User: A methionine near the end of the target's chain catches my eye: it is long, flexible and nonpolar, with leucines and charged residues close by. The target is a putative phage-related protein from Bacteria, possibly a single domain of it, and the binder is a nanobody.
Target sequence: MKLITFHPKALAFIRDQSPTLKREIGEALRDLQKGISIGLPLSRPMPSVAAGAFELRVRSATTTARVFYFIKLADTILVFHGFQKKTQKTPAHKLALGQRRLQEMVDGIG
Starting nanobody: EVQLVESGGGLVQPGGSLRLSCAASGRTSSTNRMGWYRQAPGKGRELVAGIFVKFDTIGYADSVKGRFTISRDNAKNTLYLQMNSLRPEDTAVYYCAFWKILRLGGKYDVYDYWGQGTLVTVSS

Predicted structure:
């Protein structure tokens, strides 16, 4: 069983999702904690954010929730970003925000 | 370099308690994660308890929840594991470990540091 840690903004995003999306996101994260691999189409690598970063893509009837997680730290899953997307391409500013949020979690100043 | 030294292991009867300490020295600033692991004879090393420092997020293995408490003293650079209600299946070598994530040239490199371990034996 792996430890899971949320960036506060990622947790807030997940808590704002519909009950159906929250359940689907939660099930995917629990599978990751158990060491179950998640691949396409539900998850994909995000090397543009960082090596070891991935994106969960959870659909509802009207939107797709995108949740970024990082697994390069042994036995730990860092959930660091989330947003809803109505188009296929992720805008550059959403990627940049994801990069900043991962940096905020891993820069151990203090 | 980070150097880690565990202490506090020993022989204890079932239902007893022990407190493990992990003294850290060297370049301990910017540590991202600290944790306790254990390895029973003939088994793999498993996570017992961990802290992710940035948000003080604490997690426990299901087998120890409610019995073990991880804590730290930043002034002493020491990580603790309070183990209560010990059971024979808790018998193992216990290790502390620290992880740093460093961002170099836009990449995240992970460095891990381990102590040599302290033996805990729970037996009647």
């Amino acid at each position: 069983m792996k430890l899971i840690t949320f960036h506060p903004k990622a947790l807030a995003f997940i808590r704002d999702q519909s009950p159906t999306l929250k359940r689907e996101i939660g099930e995917a994260l629990r599978d990751l904690q158990k060491g179950i691999s998640i691949g396409l189409p539900l998850s994909r690598p995000m090397p543009s954010v960082a090596a070891g970063a991935f994106e969960l893509r959870v659909r509802s009837a009207t939107t797709t929730a995108r949740v970024f997680y990082f697994i390069k730290l042994a036995d730990t899953i860092l959930v660091f970003h989330g947003f809803q997307k109505k188009t296929q391409k992720t805008p550059a500013h959403k990627l940049a925000l994801g990069q900043r949020r991962l940096q905020e979690m891993v820069d151990g100043i203090g | 370099e980070v150097q880690l030294v565990e202490s506090g292991g020993g022989l204890v009867q079932p239902g007893g308690s022990l407190r493990l300490s992990c003294a850290a020295s060297g370049r301990t600033s910017s540590t991202n994660r600290m944790g306790w692991y254990r390895q029973a004879p003939g088994k793999g090393r498993e996570l017992v308890a961990g802290i992710f420092v940035k948000f003080d997020t604490i997690g426990y293995a299901d087998s120890v929840k409610g019995r073990f408490t991880i804590s730290r003293d930043n002034a002493k650079n020491t990580l603790y594991l309070q183990m209560n209600s010990l059971r024979p299946e808790d018998t193992a070598v216990y290790y502390c470990a620290f992880w740093k994530i460093l961002r170099l040239g836009g990449k995240y490199d992970v460095y891990d540091y381990w102590g040599q371990g302290t033996l805990v034996t729970v037996s009647s």
How does the starting design meet that surface?

Reply: Numbering each chain sequentially, the methionine is M105. In the model, the binder's F52, K54 and F55, all in CDR2, touch it. CDR1 adds N32, which hydrogen-bonds to the backbone of the target's V106, and R33, which reaches L73 and T76. In CDR3, W99, I101 and Y108 cover mostly nonpolar target residues. All of this, structures and outcomes alike, is computed; no experiment has tested it.

User: The first step makes three substitutions in CDR3: K to R at position 100, I to L at position 101 and G to N at position 106. What happens?

Reply: A predicted gain, so all three are carried forward. I101 touches the target's L73 and V106; L101 keeps both and adds F70. N106 hydrogen-bonds to the backbone of the target's P47, and its own backbone pairs with that of A51, where G106 had no lasting contact. R100 touches nothing steadily, as K100 did. Elsewhere, the binder's R103 gains a salt bridge with the target's D107, while K54 loses M105. The extra contacts may explain the gain, but the three substitutions can't be separated.

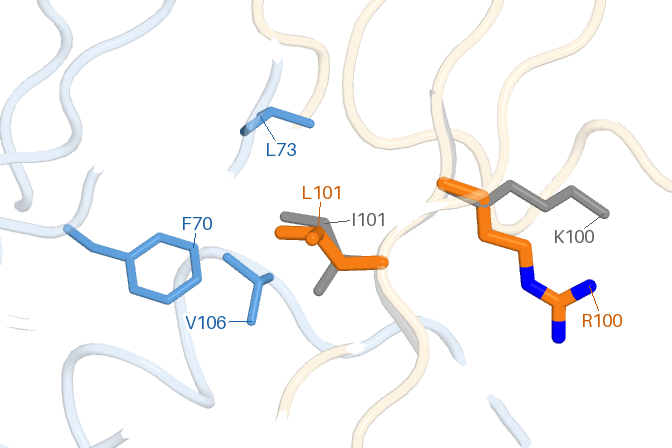
I to L at position 101 and K to R at position 100, near the target's F70, L73 and V106, with old side chains gray, new ones orange and target residues blue. The close-ups each come from a single predicted structure, whose polar contacts are dashed; the text goes by what most predictions agree on, which may be fewer bonds.

User: Now CDR2, with F to N at position 52. How does that compare with the best design so far?

Reply: It brings a large predicted loss, and the best design so far stays in place. F52 lies against the target's T5, L73, L78 and M105. With N52, the model can't place the binder with confidence. A likely reason is that a small polar side chain replaces an aromatic one on a largely nonpolar patch.

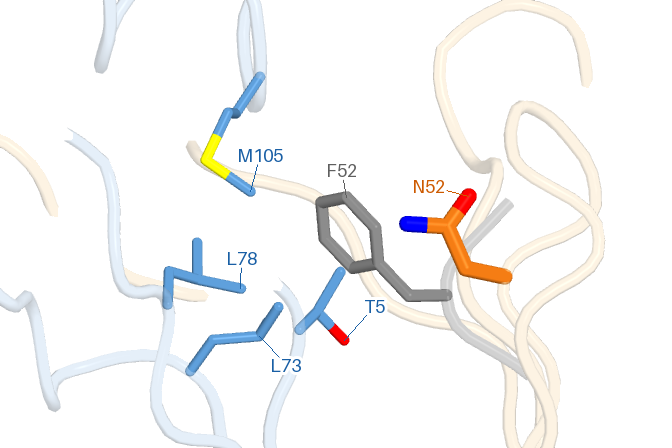
F to N at position 52, laid onto the earlier design's pose, with the target's T5, L73, L78 and M105.

User: What about two substitutions in the same loop, G to A at position 50 and F to W at position 55?

Reply: Together they give a large predicted loss, so neither is kept. G50 only grazes the target's L3, while F55 touches T5, P8 and M105. The changed pair has no trustworthy modelled placement. Tryptophan is bulkier than phenylalanine and may fit poorly there, but this step can't say which substitution does the harm.

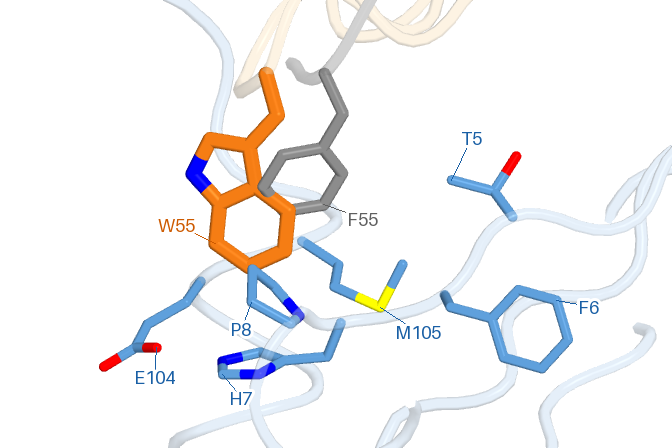
F to W at position 55, near the target's T5, F6, H7, P8, E104 and M105.

User: Late in CDR3, what does V to P at position 110 do?

Reply: A predicted gain; P110 joins the best design so far. V110 touches the target's K72, and P110 meets it only lightly. Meanwhile, the binder's R33 gains a hydrogen bond to the backbone of the target's D75, and N106 loses its backbone pairing with A51. With contacts both won and lost, the interface doesn't clearly explain the result.

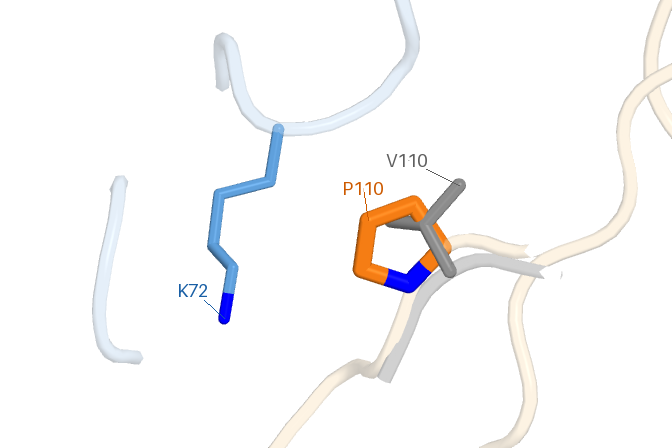
V to P at position 110, beside the target's K72.

User: And in CDR1, N to H at position 32?

Reply: That is a large predicted loss, and N32 stays. Its side chain hydrogen-bonds to the backbone of the target's V106. With H32, the predicted complex becomes too uncertain to read contacts from. Histidine's ring is bulkier than asparagine's side chain, which may disturb that contact.

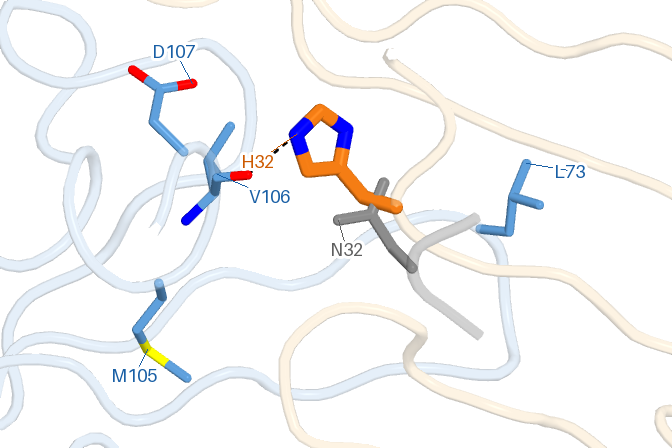
N to H at position 32, near the target's L73, M105, V106 and D107.

User: K107 is in CDR3. What follows from K to V at position 107?

Reply: Again the prediction is a large loss, so K107 remains. The contacts offer no explanation: K107 has no lasting contact with the target, yet the V107 variant has no dependable pose. The cause could lie within the binder, but nothing here shows that.

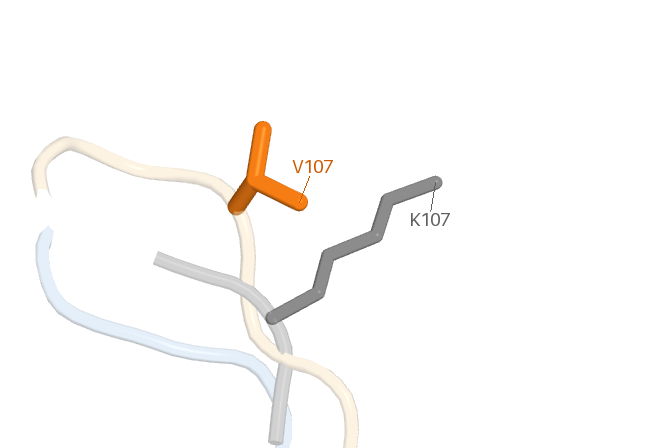
K to V at position 107, with no target residue close enough to be drawn.

User: Back at position 50, this time alone: G to Y?

Reply: A large predicted loss, leaving G50 in the best design so far. G50 makes only slight contact with the target's L3, and the model finds no reliable arrangement for Y50. Tyrosine is far larger than glycine, so crowding is a plausible cause.

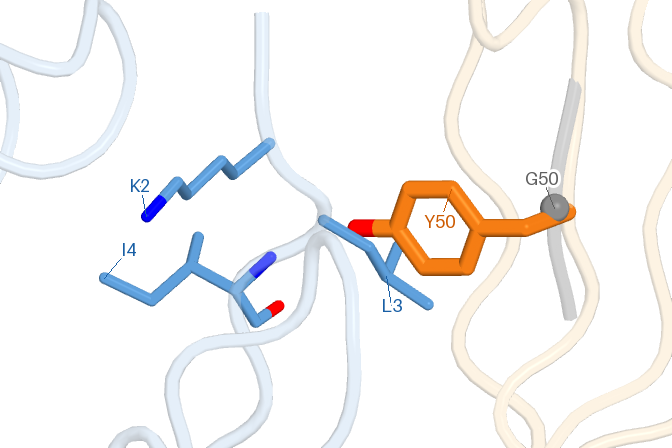
G to Y at position 50, laid onto the earlier design's pose, with the target's K2, L3 and I4.

User: Suppose two CDR3 residues change together, N to K at position 106 and Y to N at position 108.

Reply: The pair produces a large predicted loss and is not carried forward. Y108 touches the target's A50, F70, L102 and V106, and its backbone hydrogen-bonds to K72. N106 lies only lightly against P47 to A51 and Q99. Confidence in the placement disappears with both changed. Asparagine lacks tyrosine's aromatic ring, which may cost nonpolar contact, but K106 could be responsible as well.

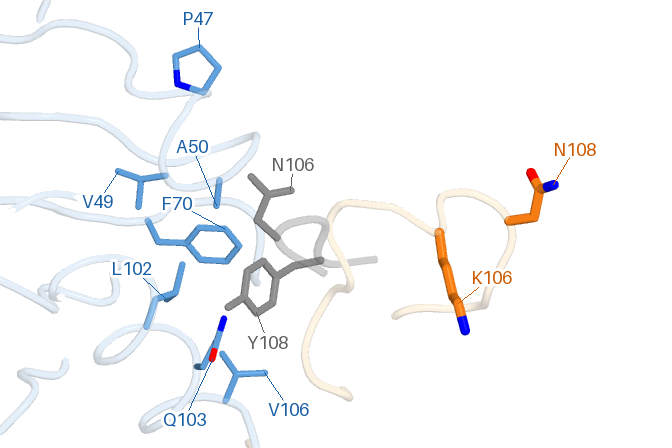
Y to N at position 108 and N to K at position 106, laid onto the earlier design's pose, with the target's P47, V49, A50, F70, L102, Q103 and V106.

User: Position 55 on its own, then: F to Y?

Reply: It is a large predicted loss, and F55 is retained. F55 touches the target's H7, P8 and M105; Y55 leaves the model without a settled complex. The two side chains differ by one hydroxyl, so the added polarity may be unwelcome at this spot.

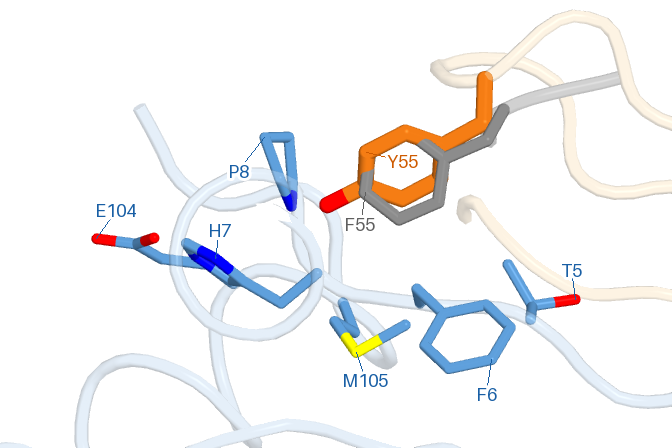
F to Y at position 55, near the target's T5, F6, H7, P8, E104 and M105.

User: Would F to H at position 55 behave differently?

Reply: No, this too is a large predicted loss, and the best design so far is unchanged. The contacts at stake are the same, with H7, P8 and M105, and H55 has no confident placement. Histidine is aromatic but more polar than phenylalanine, which suggests that a ring alone isn't enough.

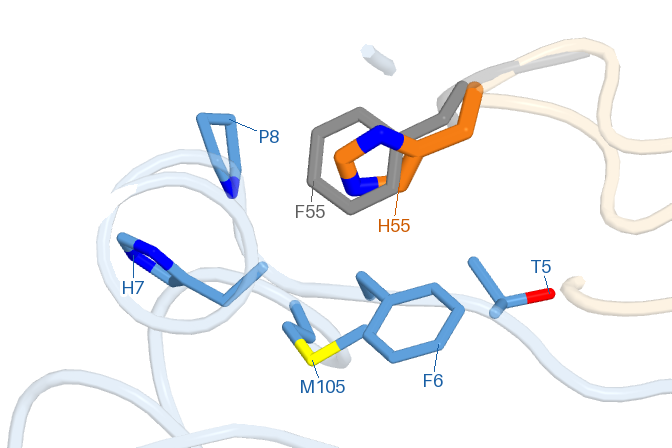
F to H at position 55, laid onto the earlier design's pose, with the target's T5, F6, H7, P8 and M105.

User: The next step pairs T to I at position 31, in CDR1, with W to H at position 99, in CDR3.

Reply: A predicted gain, and both enter the best design so far. W99 touches the target's L73 and A74; the smaller H99 keeps only A74. I31, like T31, has no lasting contact. Around them, R33 gains L3 but loses its bond to the backbone of D75, L101 gains K72, N106 gains a hydrogen bond to Q103, and F55 loses H7. These mixed changes don't settle the cause, nor which substitution helps.

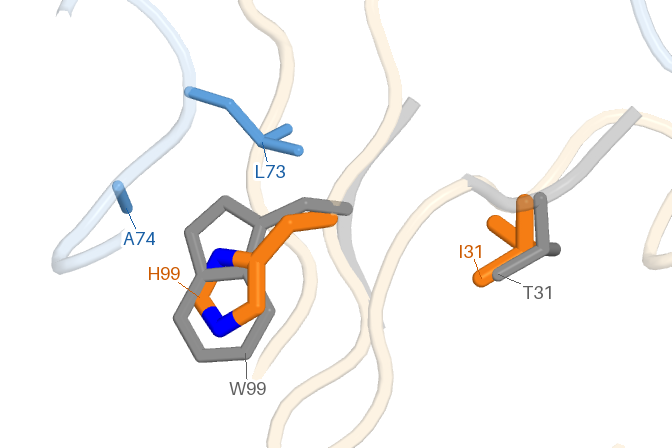
W to H at position 99 and T to I at position 31, with the target's L73 and A74.

User: With that design as the reference, what does N to D at position 106 do?

Reply: It causes a large predicted loss, so N106 stays. N106 touches the target's Q99 and hydrogen-bonds to Q103. D106 is similar in size but negatively charged, and the model loses its confident pose. The neutral amide seems to suit this polar spot better than a charge.

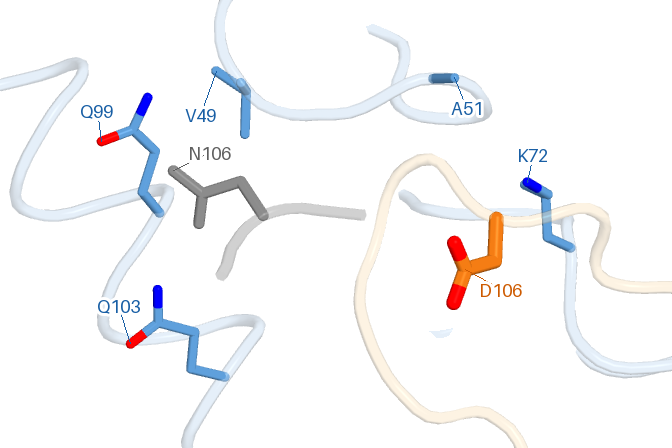
N to D at position 106, laid onto the earlier design's pose, with the target's V49, A51, K72, Q99 and Q103.

User: Now three at once: N to Q at position 32, F to V at position 55 and N to S at position 106.

Reply: A large predicted loss; none of the three is kept. N32 touches the target's L73 and hydrogen-bonds to the backbone of V106, F55 touches P8 and M105, and N106 meets Q99 and Q103. The triple variant gives no pose to rely on. Q32 is longer, while V55 and S106 are smaller, so any of these size changes might matter; the step can't assign blame.

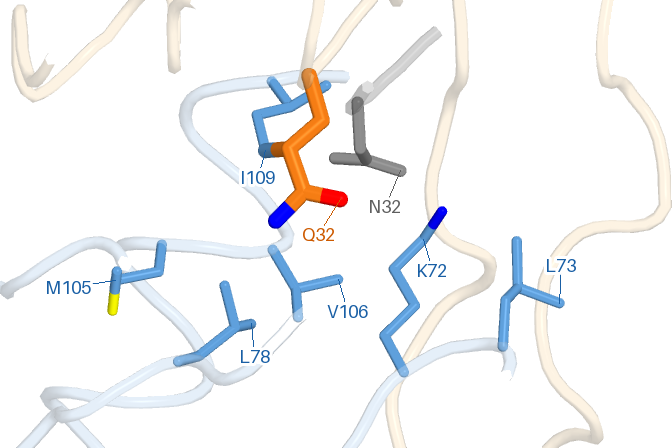
N to Q at position 32, near the target's K72, L73, L78, M105, V106 and I109.

User: At position 110, how does P to D fare?

Reply: As a predicted loss, though not one of the large ones. P110 remains in the best design so far. D110 hydrogen-bonds to the backbone of the target's A74, whereas P110 only skims K72. However, N106 loses Q99 and its bond to Q103, and Y108 loses a hydrogen bond to the backbone of Q103. Those losses may outweigh the new polar contact.

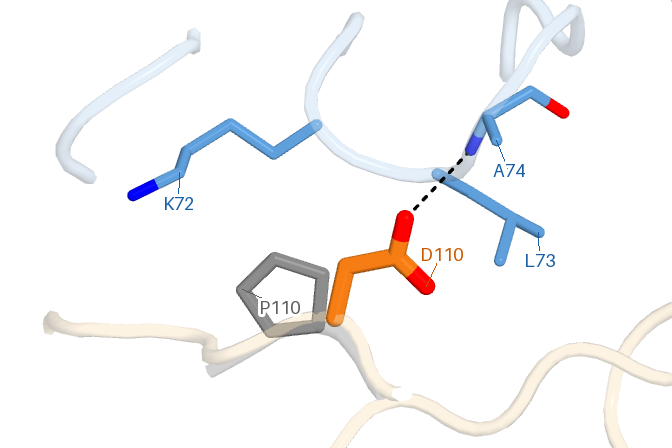
P to D at position 110, near the target's K72, L73 and A74.

User: Next come three neighbors in CDR2: G to L at position 50, I to G at position 51 and F to I at position 52.

Reply: Together they bring a large predicted loss, and the best design so far holds. F52 touches the target's T5, L73, L78 and M105; I52 keeps only T5. L50 gains contact with D75, a charged partner for a nonpolar side chain, and G51 loses I51's slight touch on L3. K54 also loses M105 and its bond to the backbone of E104. Isoleucine's smaller, non-aromatic side chain may cover too little, though the three effects remain tangled.

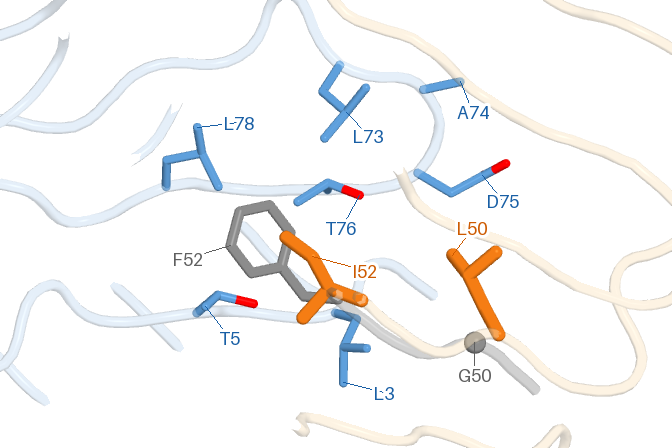
F to I at position 52 and G to L at position 50, near the target's L3, T5, L73, A74, D75, T76 and L78.

User: And I to F at position 51 together with F to G at position 55?

Reply: The result is a large predicted loss, so both are dropped. F51 touches the target's L3 as faintly as I51 does. G55 has no lasting contact, while F55 reaches P8 and M105; F52 loses M105 too. Glycine has no side chain to fill that space, a likely contributor, though F51 isn't ruled out.

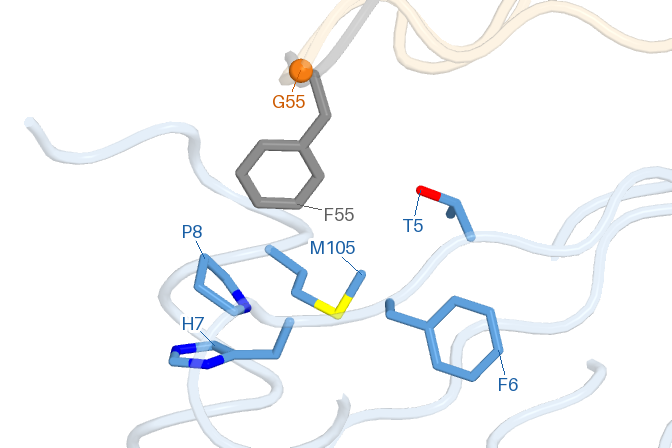
F to G at position 55, near the target's T5, F6, H7, P8 and M105.

User: What if CDR3 takes L to D at position 101 and N to L at position 106?

Reply: That is a large predicted loss, and neither is carried forward. L101 touches the target's F70, K72, L73 and V106, while N106 meets Q99 and Q103. No confident complex emerges for the pair. A charged D101 probably suits the nonpolar neighbors poorly, and L106 can't hydrogen-bond through its side chain, but their shares are unknown.

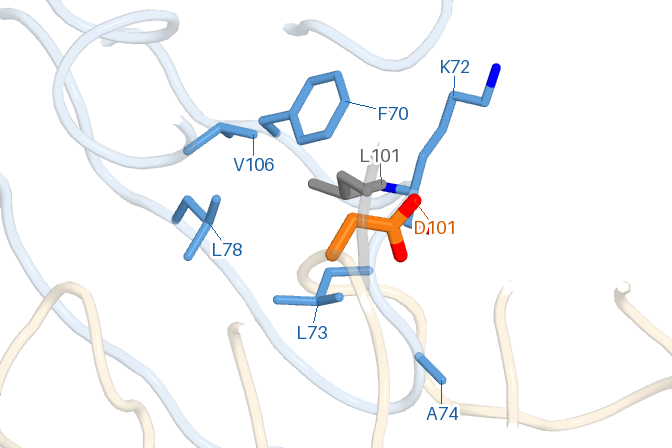
L to D at position 101, laid onto the earlier design's pose, with the target's F70, K72, L73, A74, L78 and V106.

User: Which design is best overall?

Reply: The one reached with I31 and H99, which also carries R100, L101, N106 and P110. Against the starting design it is a large predicted gain, with a confidently modelled interface.
Best design: EVQLVESGGGLVQPGGSLRLSCAASGRTSSINRMGWYRQAPGKGRELVAGIFVKFDTIGYADSVKGRFTISRDNAKNTLYLQMNSLRPEDTAVYYCAFHRLLRLGNKYDPYDYWGQGTLVTVSS

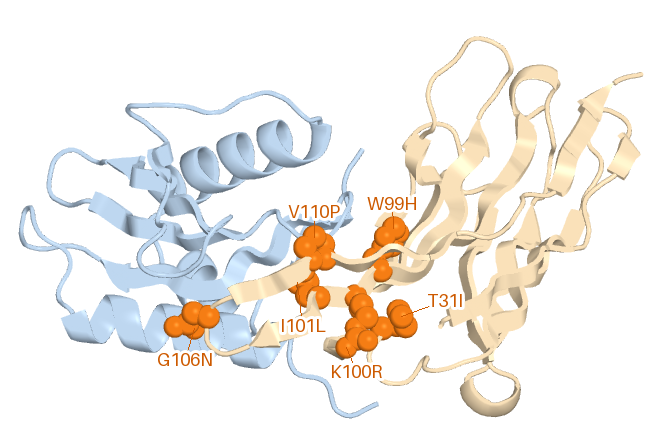
The whole final complex, with the target pale blue, the binder pale orange and the side chains that differ from the start as orange spheres.

User: So what does this target want from a binder?

Reply: The predictions favor a nonpolar aromatic core in CDR2. Keep F52 against T5, L73, L78 and M105, and F55 against P8 and M105. At position 55, even tyrosine and histidine, each tried alone, are predicted to lose heavily. Position 50 favors glycine over tyrosine; alanine and leucine also fail, but only in company.

In CDR1, N32 suits the backbone of V106 better than histidine does. In CDR3, the predictions favor a nonpolar L101 facing F70, L73 and V106, and an aromatic Y108 over A50, F70, L102 and V106, although both were tested only alongside other substitutions. Position 106 wants a neutral, polar asparagine near Q99 and Q103; aspartate alone is predicted to do much worse.

Proline is favored at position 110 over valine and aspartate. K107 is worth keeping even though its contacts don't say why. H99 arrives with I31, so its own value is uncertain. R103, with its salt bridge to D107, and K54, near M105, look useful in the model, but neither was varied. Above all, avoid putting polar or undersized side chains where F52 and F55 meet the target, or a negative charge at position 106.